Scientist: The target is the fimbria/pilus outer membrane usher protein from Escherichia coli.

Target sequence: GKNSLNRLIRCVCGKKIGPDPRNFNQRVSLGRNDLLIRTFLSSGLVVWPGGINITNQLSDTFAILDAPGLEGAHINGQKYNRTNSKGQVVYDLIIPHRENHLVLDIANSESETELQGNRQIIAPYRGAVSYVQFTTDQRKPWYIQALRPDGSPLTFGYDVLDLQENNIGVVGQGSRLFIRVDEIPTGIKVALNDEQNLFCTITFQHVIDENKTYICQ

Starting minibinder: GEETEMILFILEAMIYLVEEKGNDPLEVIKDVREQVHLEELDRILDELERAARRGPDAFIRRARRIIRRLR

Modelled complex:
């Protein structure tokens, strides 16, 4: 009943997620009232403001990993334990009072989301529930073939900016621009010199044509 | 049985996330479908999805009605 659920929360969430200087992304946002946990014969169910997660087994010491938008990443080589569509996964093989390396592997992920650092380290006390956030970039990637007006390639490694001069990407090999944007911009600027204070411009008319070679003027 | 108790807990959790934490009921339904694969629950989620499209209050009222039905 309802009282049993509240008692379960207190039993598991009554253990303070302690501040540990070795937990780089772990400043507790999961208080006792923000986490609902119920154990069944064959599974554990974890409810928290970020969602509902199920695991085959749930110990008193576990981590919720959150890599926003990164679907299908494997945690610590586990074949069947992968981040869900929101980028969340529960890892219950935490060794209390010791450093635990939490590594996300994207080799088998079909997500377009970029993972900006695949390792986090925590050393929680027994009974702690750790929230561990990985940094991601969920903006849509675009690949644009572009050349200078004389047909020569743009310079590998130079910045690509939007028209508001925010860095949105880089010139890749073969004069292929790699950018990430939320919406297709009306135009982009590509750096032309080492000081990156000279730019050429490419304009778009509501669509990026991946089959076209653009001229950056 | 255990299945019914699991369904009741999930319904209470969904209400908590929508009512207390302000989560979008359609997103909560999607989360549950992705991770919990029970045939009776899928039928309940279809019912809740229709209610959720009318708003969070309709979702909550329907979820509470379903809980009473299962008890």
């Amino acid at each position: 009943g309802k009282n049993s659920l509240n008692r379960l929360i207190r039993c598991v969430c009554g253990k303070k997620i302690g501040p540990d200087p070795r937990n780089f992304n772990q400043r507790v946002s999961l208080g006792r009232n923000d986490l609902l946990i119920r154990t069944f014969l064959s599974s554990g169910l974890v409810v928290w403001p970020g969602g509902i997660n199920i695991t085959n087994q749930l110990s008193d010491t576990f981590a919720i990993l959150d890599a926003p938008g990164l679907e299908g990443a494997h945690i610590n080589g586990q074949k069947y334990n992968r981040t869900n569509s929101k980028g969340q996964v529960v890892y219950d093989l935490i060794i209390p009072h010791r450093e635990n390396h939490l590594v996300l592997d994207i080799a088998n992920s079909e997500s377009e989301t970029e993972l900006q650092g695949n390792r986090q380290i925590i050393a929680p006390y027994r009974g702690a529930v750790s929230y561990v956030q990985f940094t991601t970039d969920q903006r849509k990637p675009w690949y644009i073939q572009a050349l200078r007006p004389d047909g020569s390639p743009l310079t590998f490694g130079y910045d690509v900016l939007d028209l508001q001069e925010n860095n949105i990407g880089v010139v890749g090999q073969g004069s292929r621009l790699f950018i990430r944007v939320d919406e297709i911009p009306t135009g982009i600027k590509v750096a032309l010199n080492d000081e990156q204070n000279l730019f050429c411009t490419i304009t778009f008319q509501h669509v990026i044509d991946e089959n076209k070679t653009y001229i950056c003027q | 049985g255990e299945e019914t108790e699991m369904i009741l807990f999930i319904l209470e959790a969904m209400i908590y996330l929508v009512e207390e934490k302000g989560n979008d009921p359609l997103e909560v339904i999607k989360d549950v479908r992705e991770q919990v694969h029970l045939e009776e629950l899928d039928r309940i989620l279809d019912e809740l999805e229709r209610a959720a499209r009318r708003g969070p209050d309709a979702f909550i009222r329907r979820a509470r009605r379903i809980i009473r039905r299962l008890r």

All structures here are computed, and the outcomes come from assessing their predicted interfaces, not from measurement.

What happens in the first trial, with the binder swaps E2F/D31E/E34H?

Colleague: They underperform the start in silico by a wide margin. Originally, binder E2 rests against target F40 and L41 and hydrogen-bonds to the L41 backbone. On helix 2, binder D31 forms a salt bridge with target K86, and binder E34 hydrogen-bonds to target S85. The variant cannot be placed reliably. Disrupting those polar links may be the cost, but no single swap can be blamed.

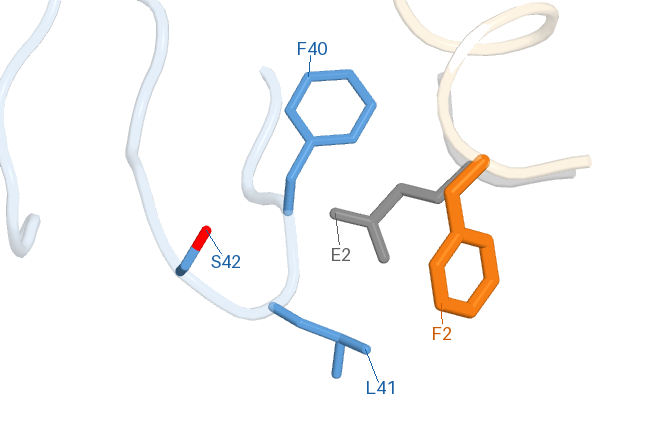
E2F is overlaid near target F40 and L41, with the old side chain gray, the new one orange and target residues blue. In every panel, a dashed line is a polar contact in that particular model; the text follows the consensus of the predictions, so the two can differ.

Scientist: What about E2W alone, at the start of helix 1?

Colleague: It underperforms in silico, with no dependable pose. Tryptophan offers more surface for target F40 and L41, but cannot accept a hydrogen bond as glutamate does, which may matter beside the L41 backbone.

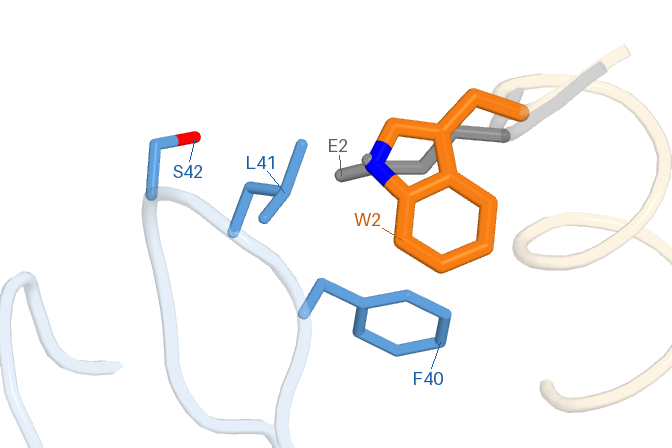
E2W is overlaid near target F40, L41 and S42.

Scientist: And Q35G, on helix 2?

Colleague: It comes out level, so the start remains the working design. Glutamine hydrogen-bonds to the backbone of target I52 and I54, whereas glycine only grazes I54. The contacts don't explain why that loss is tolerated.

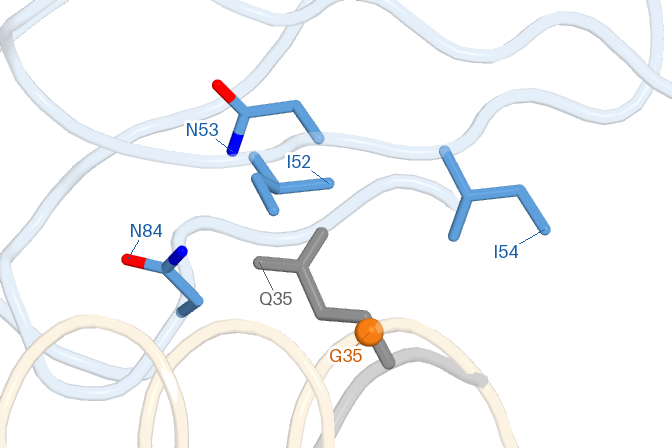
Q35G is shown with target I52, N53 and I54.

Scientist: How does F9E/Y16L/N23W fare?

Colleague: This trial underperforms in silico. Binder F9 had nestled among target L36, R38, L45 and V47. Binder Y16 touched target L36 and bonded to the target's N33 backbone, while binder N23 bonded to the backbone of target P49. The new placement is uncertain. A charge in a largely greasy patch could hurt, as could lost hydrogen bonds.

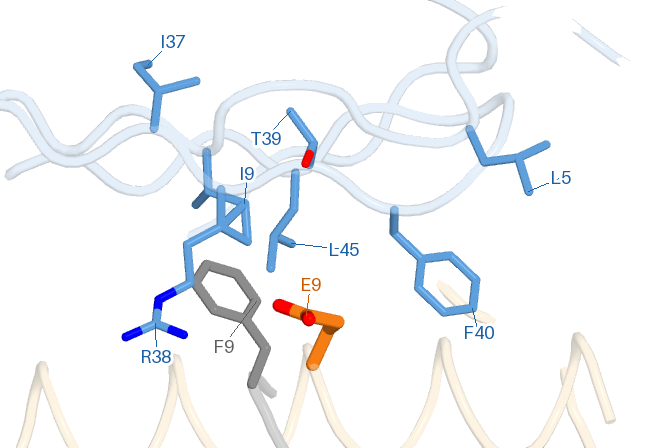
F9E is shown with target R38, F40 and L45.

Scientist: What does K21H do, at the end of helix 1?

Colleague: It outperforms the start in silico and becomes the working design. Lysine's salt bridge with target D34 gives way to a hydrogen bond, and the histidine also lies against target P49. The ring seems to add packing while keeping a polar partner.

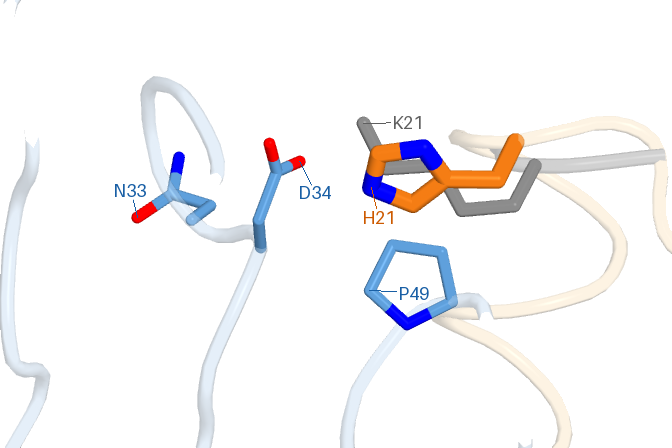
K21H is shown with target N33, D34 and P49.

Scientist: And A13Q, midway along that helix?

Colleague: In silico, it underperforms the working design. Alanine sits against target V47, and the glutamine variant has no trustworthy pose. There is probably too little room for a long polar side chain.

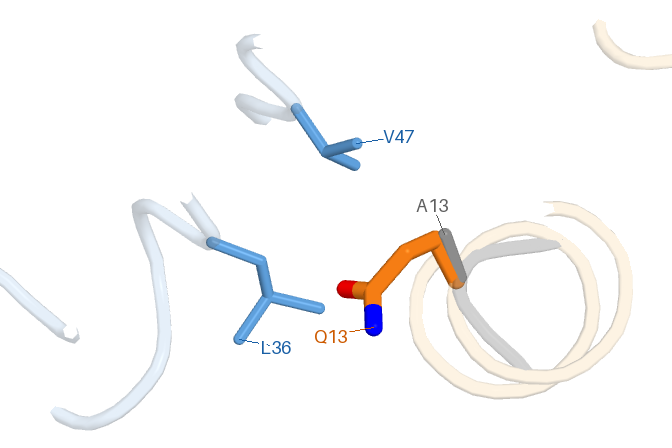
A13Q is overlaid near target L36 and V47.

Scientist: What about A13G?

Colleague: That swap outperforms in silico and is kept. Glycine only brushes target L36 and V47, but contacts appear elsewhere: binder F9 meets target I37, binder L17 meets target G51, and binder D31 hydrogen-bonds to the backbone of target I52. Glycine usually destabilizes a helix, yet removing the methyl group may let this one settle closer.

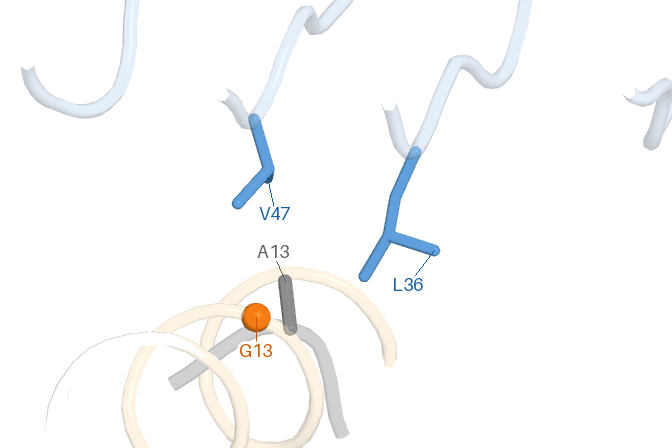
A13G is shown with target L36 and V47.

Scientist: What comes of E40R, on helix 3?

Colleague: There is no real change, and it isn't adopted. Neither side chain holds a lasting contact with the target, which probably explains why reversing the charge matters so little.

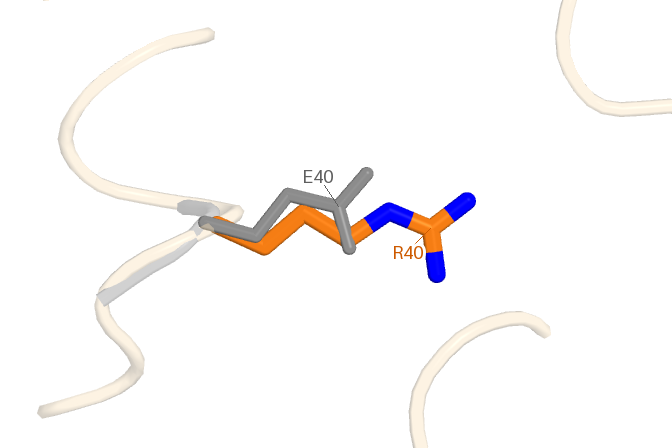
E40R is shown with no target residue close enough to draw.

Scientist: How about H21W?

Colleague: Tryptophan outperforms histidine in silico and joins the working design. Where histidine leaned on target P49, the larger ring spreads across V47, W48 and P49. That broader nonpolar contact apparently outweighs a lost hydrogen bond between binder Q35 and target N53.

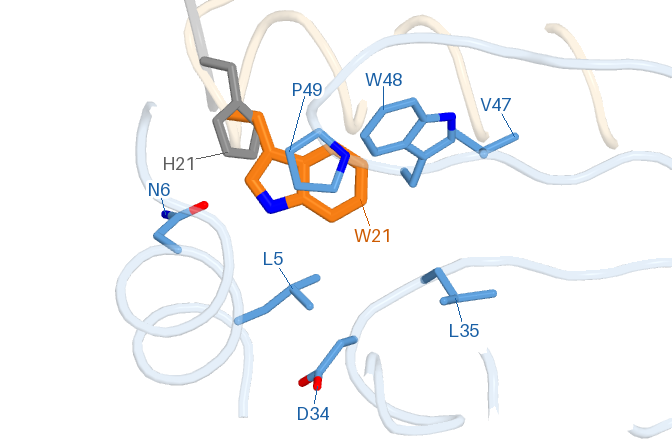
H21W is shown with target V47, W48 and P49.

Scientist: And V28A, on helix 2?

Colleague: It ties with the working design, which stays as it is. Neither residue consistently reaches the target. Binder E34 loses its packing against target S85 but also escapes the like charge of target E71, and those changes may cancel.

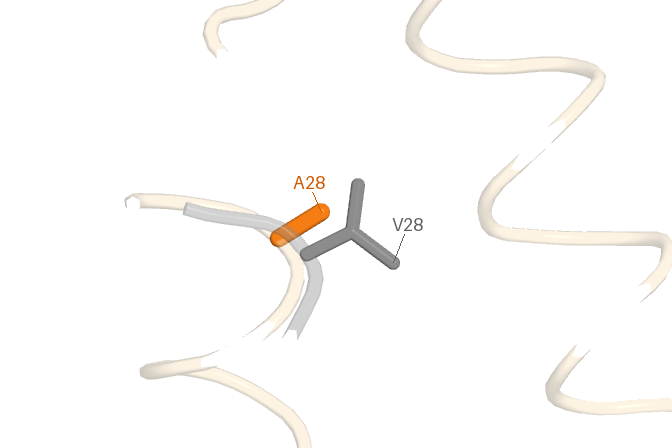
V28A is shown with no target residue in drawing range.

Scientist: What happens with F9N/L17A/V28A?

Colleague: Together they outperform in silico, and all three are carried forward. Binder F9 had covered target L36, I37, R38, L45 and V47, while asparagine just skims L45. Binder L17 had met target V47, P49 and G51, while alanine hardly reaches V47. Binder A28 now lightly touches target I52.

The binder repositions, bringing its M14 and V32 onto target I52. Binder I10 leaves target L45, and binder E34 moves clear of target E71. Smaller side chains may permit a better seating, though none can take sole credit, and V28A alone was neutral.

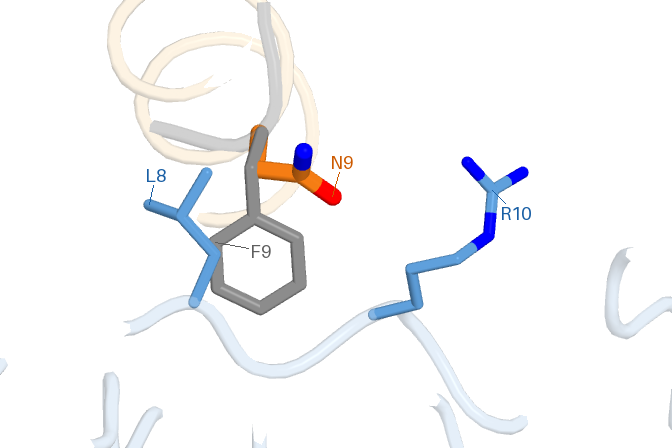
F9N is shown near target L8 and R10, with the old binder laid onto the new pose.

Scientist: What does Y16F give, on helix 1?

Colleague: An even result, so tyrosine stays. Phenylalanine retains target L36 and adds target N25 and R38. As the pose moves, binder E5 gains a salt bridge to target R22 and a hydrogen bond to target S42, but approaches the negative charge of target D20, possibly offsetting the gains.

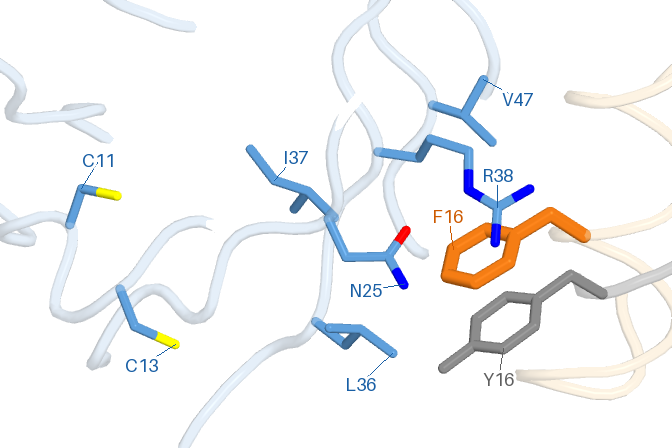
Y16F is shown with target N25, L36 and R38.

Scientist: And E12M, on the same helix?

Colleague: It performs about the same and is set aside. Glutamate had no regular partner, whereas methionine lies against target F40 in an altered pose. The contacts don't show why this added packing brings no benefit.

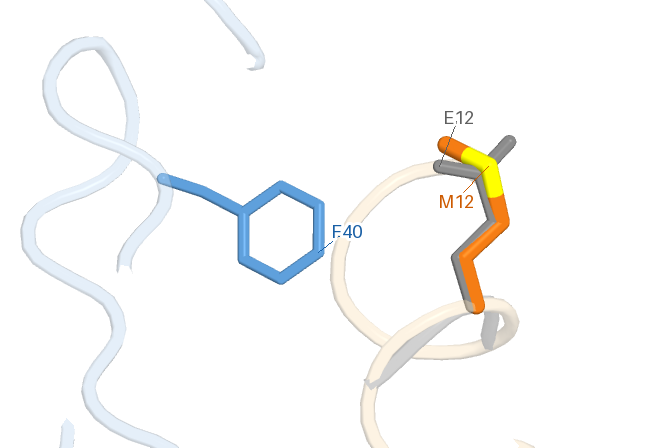
E12M is shown near target F40, with the old binder laid onto the new pose.

Scientist: How does N9E/I10V/A17I compare?

Colleague: It roughly matches the working design and isn't kept. The pose changes, and binder E9 hydrogen-bonds to target S42 and S43, where asparagine only skimmed target L45. Binder I17 reaches target V47, G51 and I52, well beyond alanine's reach. However, binder I10 had rested on target I54, and valine merely grazes I54 and L45. Gains and losses may balance.

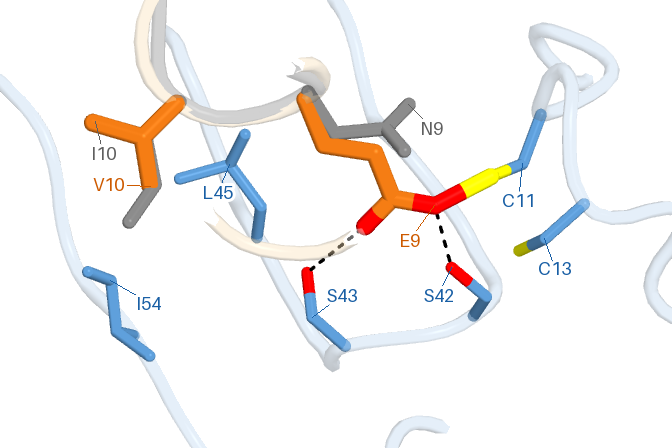
N9E/I10V is shown near target S42, S43, L45 and I54, with the old binder laid onto the new pose.

Scientist: What about E2H/E3L/D31Q?

Colleague: That combination underperforms heavily in silico. Binder position 2 loses its faint touch on target L41, and position 3 has no stable contact either way. Binder Q31 keeps the hydrogen bond to the backbone of target I52 but, being neutral, loses the salt bridge with target K86. The binder also shifts, and its E34 loses the bond to the backbone of target S85. The missing charge is a plausible cause, though this trial doesn't isolate it.

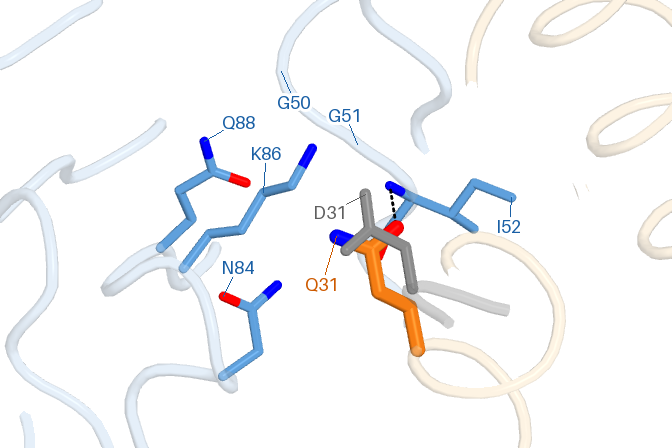
D31Q is shown with target I52, N84 and K86.

Scientist: Which design is best overall?

Colleague: The one carrying F9N/A13G/L17A/K21W/V28A, which far outperforms the start in silico and has a confidently predicted interface.

Final sequence: GEETEMILNILEGMIYAVEEWGNDPLEAIKDVREQVHLEELDRILDELERAARRGPDAFIRRARRIIRRLR

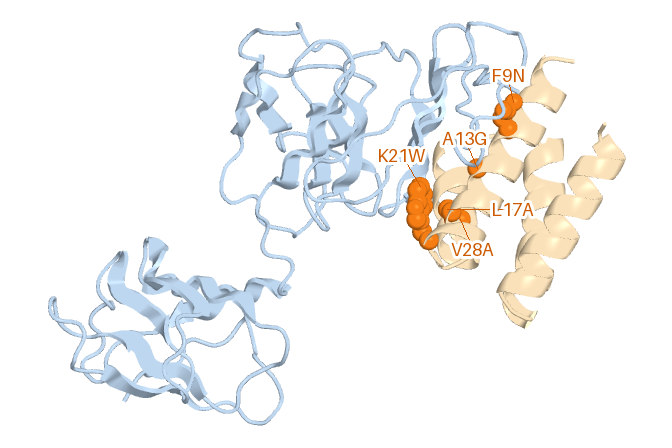
The final complex shows the target in pale blue, the binder in pale orange and side chains that differ from the start as orange spheres.

Scientist: What does this target want from a binder?

Colleague: The predictions favor a large aromatic at binder position 21, covering target V47, W48 and P49. They also favor nonpolar side chains along the neighboring strand, with binder M14 and V32 on target I52, and binder I10 and V36 on target I54. Glycine suits binder position 13, and smaller residues at 9, 17 and 28 work as a set. Either tyrosine or phenylalanine at binder position 16 serves against target L36.

Around that core, the favored design pairs binder D31 with target K86, and hydrogen-bonds binder E34 to target S85 and binder N23 to the backbone of target P49. Binder Q35 bonds to the target's strand backbone, although it was dispensable in the starting design.

The predictions argue against glutamine at binder position 13 and tryptophan at position 2. They also suggest leaving binder D31 alone, since both large setbacks changed it, though each also changed E2 and another residue.